Engineer: The target is a cupin from Lysobacter, possibly a single domain of the protein. Our binder is a nanobody, numbered sequentially along its chain.

Target: MSATVLRGAGYTAERAWGSTVVATFGDIEASVHWTDAGYPWHVNDGDELFVVLAGTVDMHWRRPGDPVQVATLEAGDLWSGKAGIEHRAVPRGQARVLVMETPFADTLVDAG

Starting nanobody: EVQLVESGGGLVQAGGSLRLSCVASGITELSPRMAWYRQPPGNERDWVATIFGDKAKYADSVKGRFTVSRDNAKNTLYLQMNSLEPEDTATYYCWDKSNNIWGQGTLVTVSS

Folding the sequences together gives this model.
Amino acid sequence: MSATVLRGAGYTAERAWGSTVVATFGDIEASVHWTDAGYPWHVNDGDELFVVLAGTVDMHWRRPGDPVQVATLEAGDLWSGKAGIEHRAVPRGQARVLVMETPFADTLVDAG
Amino acid sequence: EVQLVESGGGLVQAGGSLRLSCVASGITELSPRMAWYRQPPGNERDWVATIFGDKAKYADSVKGRFTVSRDNAKNTLYLQMNSLEPEDTATYYCWDKSNNIWGQGTLVTVSS
């Protein structure tokens, strides 16, 4: 029985994409990440919500076999990915993001 | 800092069993979300199992044969592998999501 405050825009970790869990809703994990490097292409077997808290992130995504789409996300922008969408987030400099997702079955996809 | 070391790999005949261990150091308890991945020779790294809290999720190819578990007193994650098949031959890695750290891997070879 408690409440806590995490200042997400200032969160840091020792390694790119290091994270801390801030809440759990059933099987859904909400975590805050720090990064200064791109994440590998990967796919989840569940939905994902990706929220930029600070910094700028170029989100790359595709259906398998389709051309890559790209959007530049700024603080306050959200990316909603359905299960099966391959994706890769690439920060410009440092970024802090909130990720809400179910446990994923596969984290790496051959980028070709 | 945080380090993961896998052990327990080796040569085993098809139908046999092995238990892999992943010992975490530099922390007082295991992260809430940890996973096992494997890399077959000449192939990409595939997801095997994830443990999150007291729950676990498995790849279809290993469901019913593999069991992931943890011993918090020993800061150790386990993978019990039963009914091994030649297709299970791979280097097995553990992953700590919160610290984004991989172990060095342990080789499992399943002979027919």

What is the site like?

Analyst: It combines target strands carrying Ser19, Glu29 and Glu101 with loops carrying Arg15, Asp27, Pro103 and Phe104. All structures and outcomes here are computed, and only experiments could confirm them.

Engineer: Would mutating the binder's phenylalanine 52 to isoleucine, lysine 97 to arginine and serine 98 to asparagine raise or lower predicted binding?

Analyst: Lower it, most likely. Ile52 still rests on target Pro103, and Asn98 adds a hydrogen bond to Ser19. But CDR3 position 97 trades salt bridges with target Glu29 and Glu101 for one with Asp106. Blame can't be assigned individually.

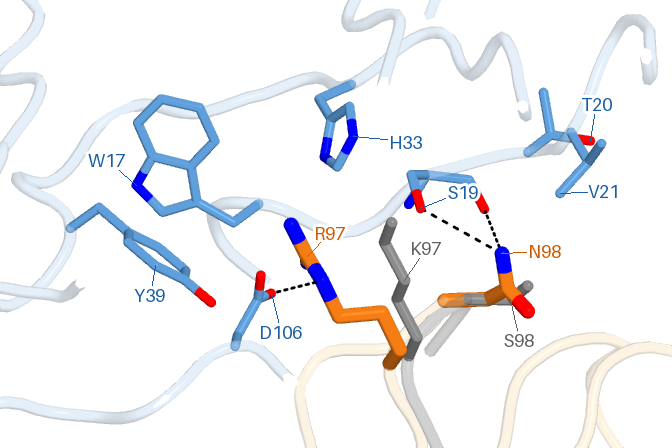
Lysine 97 to arginine and serine 98 to asparagine near Ser19 and Asp106, with old side chains gray, new ones orange and target residues blue. Dashes in these pictures mark polar contacts in a single prediction; only those that persist from model to model count as bonds in the text.

Engineer: Is predicted binding preserved, improved or reduced with serine 98 to asparagine and asparagine 99 to aspartate?

Analyst: Improved, making this the incumbent. In CDR3, Asn98 keeps the backbone pairing with target Ser19 and adds a hydrogen bond and packing. Position 99, previously grazing target Arg15, now forms a salt bridge with it. Either could help.

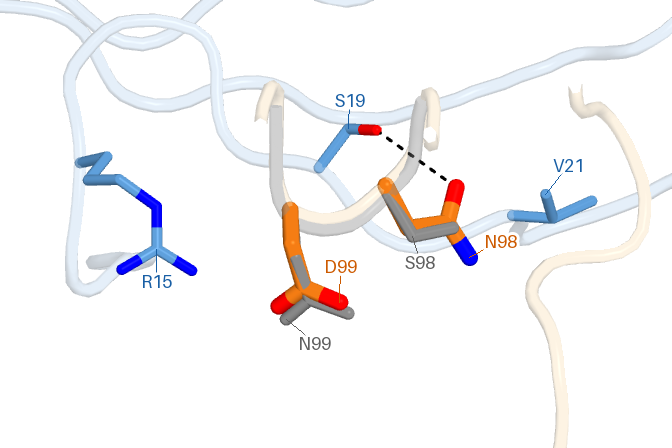
Serine 98 to asparagine and asparagine 99 to aspartate, beside target Ser19 and Arg15.

Engineer: Good or bad for binding: threonine 50 to arginine with lysine 55 to threonine?

Analyst: Bad, in the model. These CDR2 mutations remove Thr50's hydrogen bond to the backbone of target Phe104 and Lys55's salt bridge with Asp27. The pose shifts, and binder Arg33 loses target Glu101.

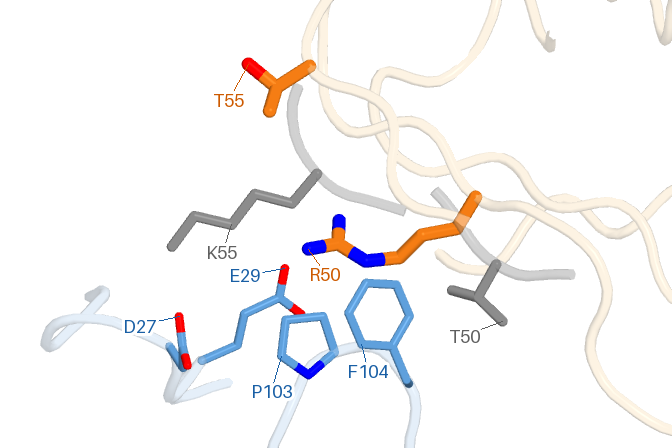
Threonine 50 to arginine and lysine 55 to threonine, near target Asp27 and Phe104.

Engineer: Would swapping the incumbent for the phenylalanine 52 to tryptophan candidate improve our hit?

Analyst: Yes, a predicted improvement, and it carries forward. Phenylalanine touches target Thr24, Glu29 and Pro103. Tryptophan also reaches Asp27 and Phe104 and hydrogen-bonds to Glu29. A larger ring with a donor apparently suits this partly acidic surface.

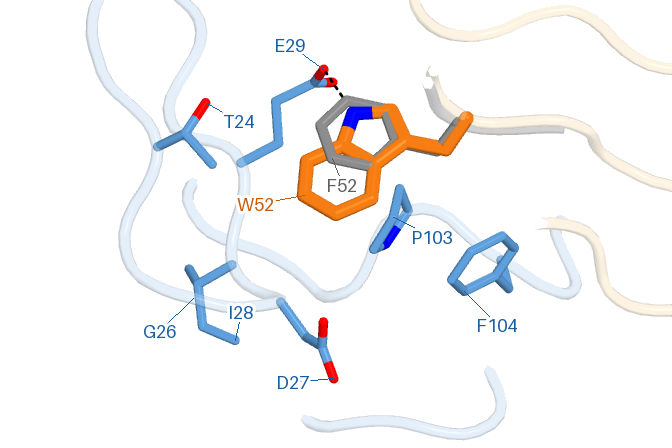
Phenylalanine 52 to tryptophan among target Thr24, Asp27, Glu29, Pro103 and Phe104.

Engineer: Is arginine 33 to lysine favourable or unfavourable?

Analyst: Strongly unfavourable, as computed. In CDR1, Arg33 bridges both target Glu29 and Glu101, while lysine holds only Glu29. The charge is unchanged, so arginine's broad, forked tip probably matters.

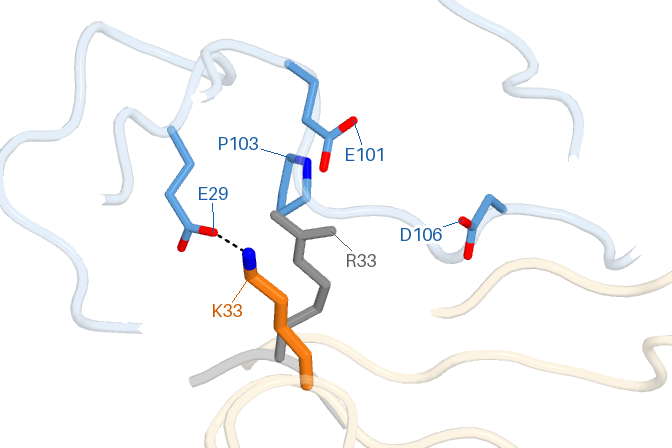
Arginine 33 to lysine beside target Glu29 and Glu101.

Engineer: Does combining lysine 55 to arginine, tryptophan 95 to tyrosine and asparagine 98 to isoleucine undermine the incumbent?

Analyst: Yes, severely, by prediction. No reliable pose emerges, so the new contacts are unknown. Isoleucine can't supply Asn98's side-chain hydrogen bond to target Ser19, but that is only one possible cause.

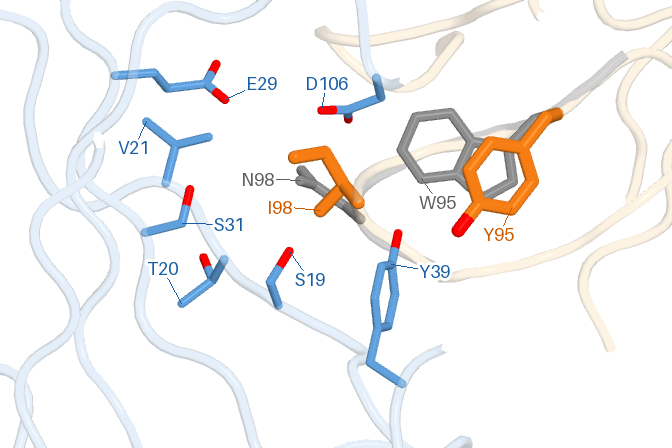
Asparagine 98 to isoleucine and tryptophan 95 to tyrosine, laid onto the earlier pose near target Ser19, Tyr39 and Asp106.

Engineer: Would lysine 55 to tyrosine, lysine 97 to serine and asparagine 100 to valine raise or lower predicted binding?

Analyst: They are expected to lower it sharply, and again the placement is uncertain. The replaced residues supply a salt bridge to target Asp27 and hydrogen bonds to Ser19, Ser31 and Ala16, perhaps too much to disturb together.

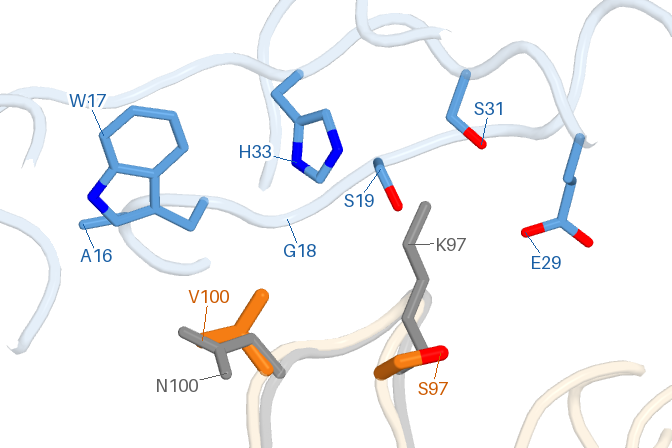
Asparagine 100 to valine and lysine 97 to serine, laid onto the earlier pose near target Ala16, Ser19 and Ser31.

Engineer: How does binding fare after isoleucine 101 to valine?

Analyst: It is predicted to fall. Both side chains pack against target Arg15, but binder Lys97 and Asn98 lose hydrogen bonds to Ser19. The shorter residue may let CDR3 settle differently.

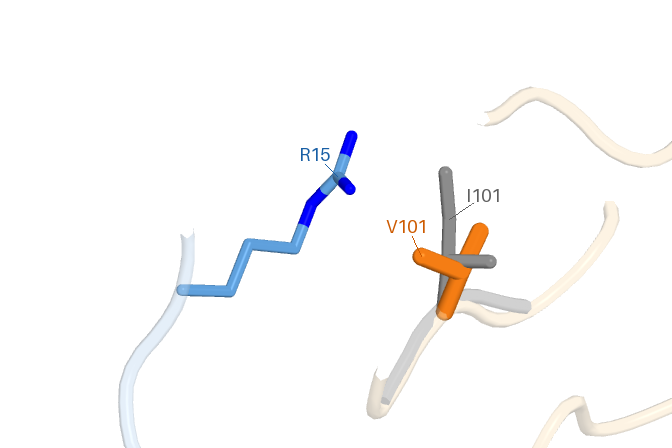
Isoleucine 101 to valine against target Arg15.

Engineer: Good or bad: glycine 53 to leucine, alanine 56 to glutamate and aspartate 99 to tyrosine?

Analyst: Good, as modelled, and all three join the incumbent. The contacts don't explain why. Neither CDR2 residue steadily touches the target, and Tyr99 only brushes target Arg15, as Asp99 does by this stage.

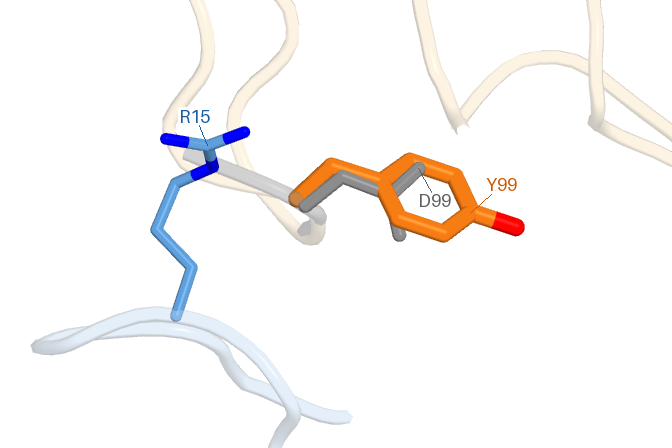
Aspartate 99 to tyrosine near target Arg15.

Engineer: Would a candidate with arginine 33 to methionine and lysine 55 to asparagine be an upgrade?

Analyst: No, a predicted setback. Met33 still packs against target Pro103, but these neutral residues give up salt bridges to Glu29, Glu101 and Asp27, plausibly the cost.

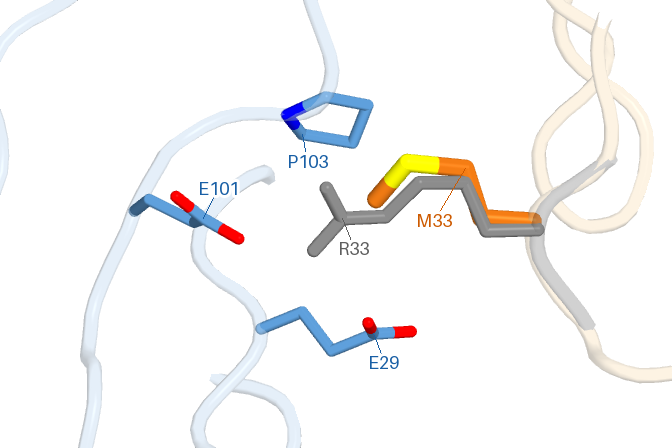
Arginine 33 to methionine beside target Glu29, Glu101 and Pro103.

Engineer: Is tryptophan 52 to lysine with isoleucine 101 to glutamate favourable?

Analyst: Very unfavourable, in the model. The binder's new glutamate pairs with target Arg15, but Lys52 retains only packing against Glu29 and Phe104. The salt bridge seemingly can't offset losing the ring's coverage.

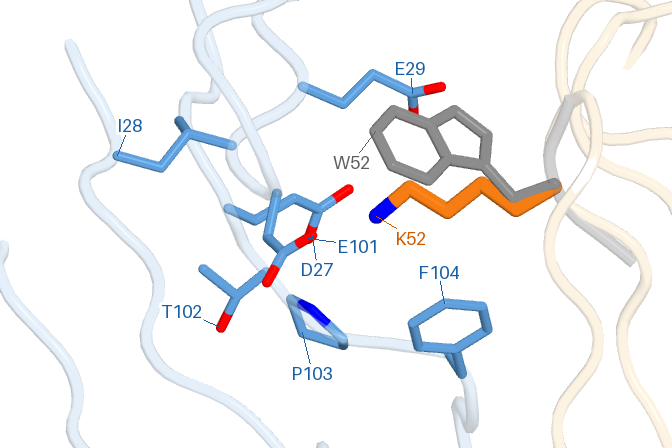
Tryptophan 52 to lysine near target Glu29, Pro103 and Phe104.

Engineer: Does arginine 33 to asparagine with asparagine 98 to serine undermine the incumbent?

Analyst: Yes, the expected loss is large. Asn33 hydrogen-bonds to target Pro103's backbone but leaves both glutamates, and Ser98 keeps only the backbone pairing with Ser19. Binder Lys97 takes over the glutamates, apparently without compensating.

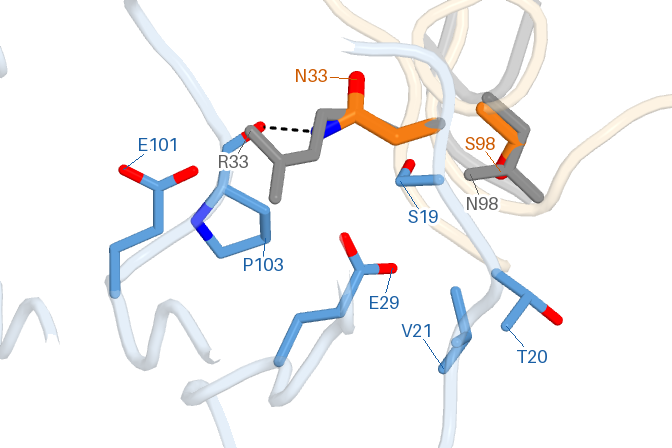
Asparagine 98 to serine and arginine 33 to asparagine, near target Ser19, Glu29 and Glu101.

Engineer: Which way would lysine 97 to threonine, asparagine 98 to serine and asparagine 100 to isoleucine move predicted binding?

Analyst: Far down, most likely. CDR3 gains packing against target Asp106 and Tyr39 but loses hydrogen bonds to Ser19, His33 and Ala16. That suggests this strand edge prefers polar partners.

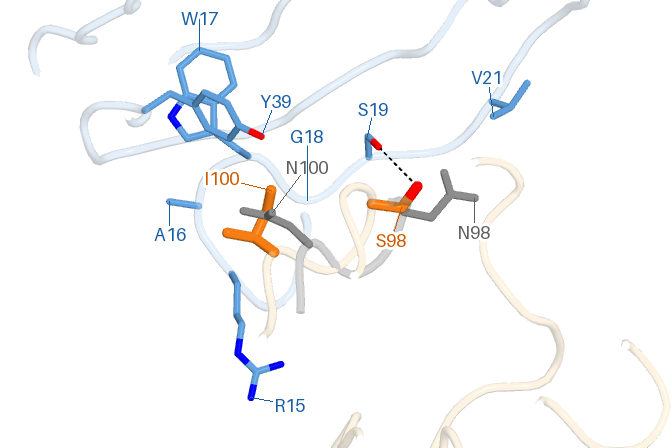
Asparagine 100 to isoleucine and asparagine 98 to serine, near target Ala16, Trp17, Ser19 and Tyr39.

Engineer: Is binding preserved, improved or reduced by tryptophan 52 to methionine?

Analyst: Greatly reduced, by prediction. Methionine touches target Glu29, Pro103 and Phe104 but loses Thr24, Asp27, Ile28 and the hydrogen bond. Hydrophobicity alone seems insufficient.

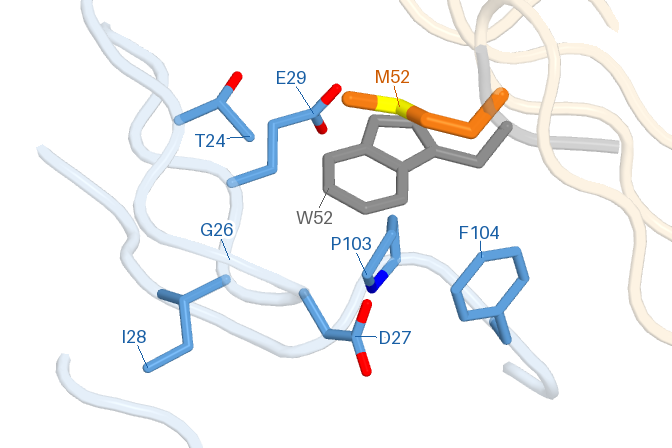
Tryptophan 52 to methionine among target Thr24, Asp27, Ile28, Glu29 and Pro103.

Engineer: Good or bad: arginine 33 to lysine with tryptophan 95 to valine?

Analyst: Very bad, as computed, with no trustworthy pose. Lys33 is already costly alone. Trp95 hardly contacts the target, and its share is unknown.

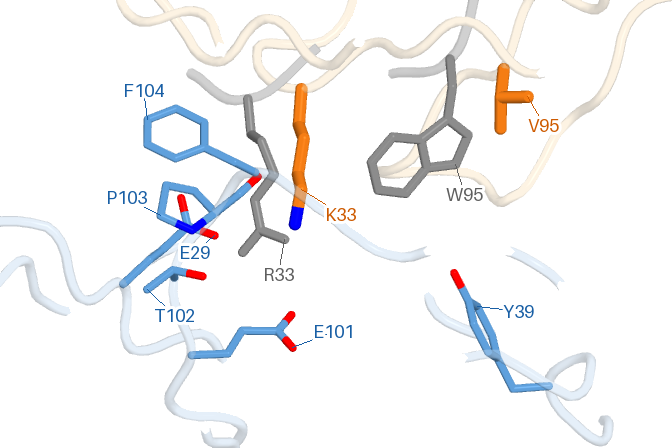
Arginine 33 to lysine and tryptophan 95 to valine, near target Glu29, Glu101 and Tyr39.

Engineer: Would switching to lysine 55 to tyrosine alone improve our hit?

Analyst: No, a modelled setback. Tyrosine keeps the packing against target Phe104 but loses the salt bridge to Asp27, so the charge probably contributes.

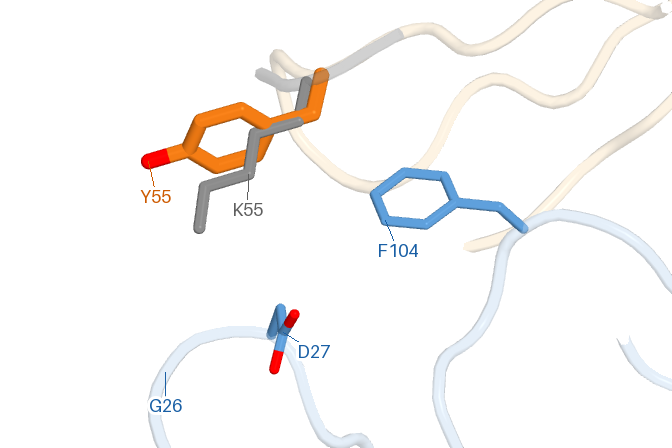
Lysine 55 to tyrosine near target Asp27 and Phe104.

Engineer: Which design comes out best?

Analyst: The incumbent carrying Trp52, Leu53, Glu56, Asn98 and Tyr99. It is predicted to bind far better than the start, with a confidently modelled interface.

Final nanobody: EVQLVESGGGLVQAGGSLRLSCVASGITELSPRMAWYRQPPGNERDWVATIWLDKEKYADSVKGRFTVSRDNAKNTLYLQMNSLEPEDTATYYCWDKNYNIWGQGTLVTVSS

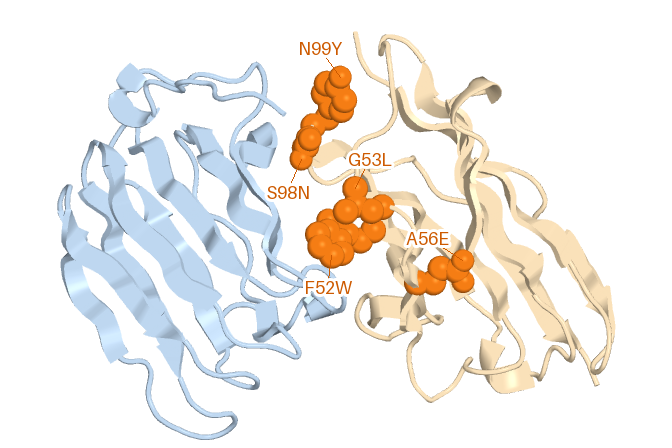
The final complex, with the target pale blue, the binder pale orange and side chains that differ from the start as orange spheres.

Engineer: What does this target want from a binder?

Analyst: The predictions favour arginine at 33 to span target Glu29 and Glu101, tryptophan at 52 to cover the surface from Thr24 to Phe104, and lysine at 55 for Asp27. Binder Trp47, Thr50 and Lys57 also surround target Phe104.

In CDR3 they favour isoleucine over valine at 101, against target Arg15. Polar Lys97, Asn98 and Asn100 look useful along target Ala16 to Ser19, though that evidence comes from combined mutations. The predictions argue against shrinking Trp52, replacing Arg33 even with lysine, neutralising Lys55, or trading CDR3's hydrogen bonds for packing.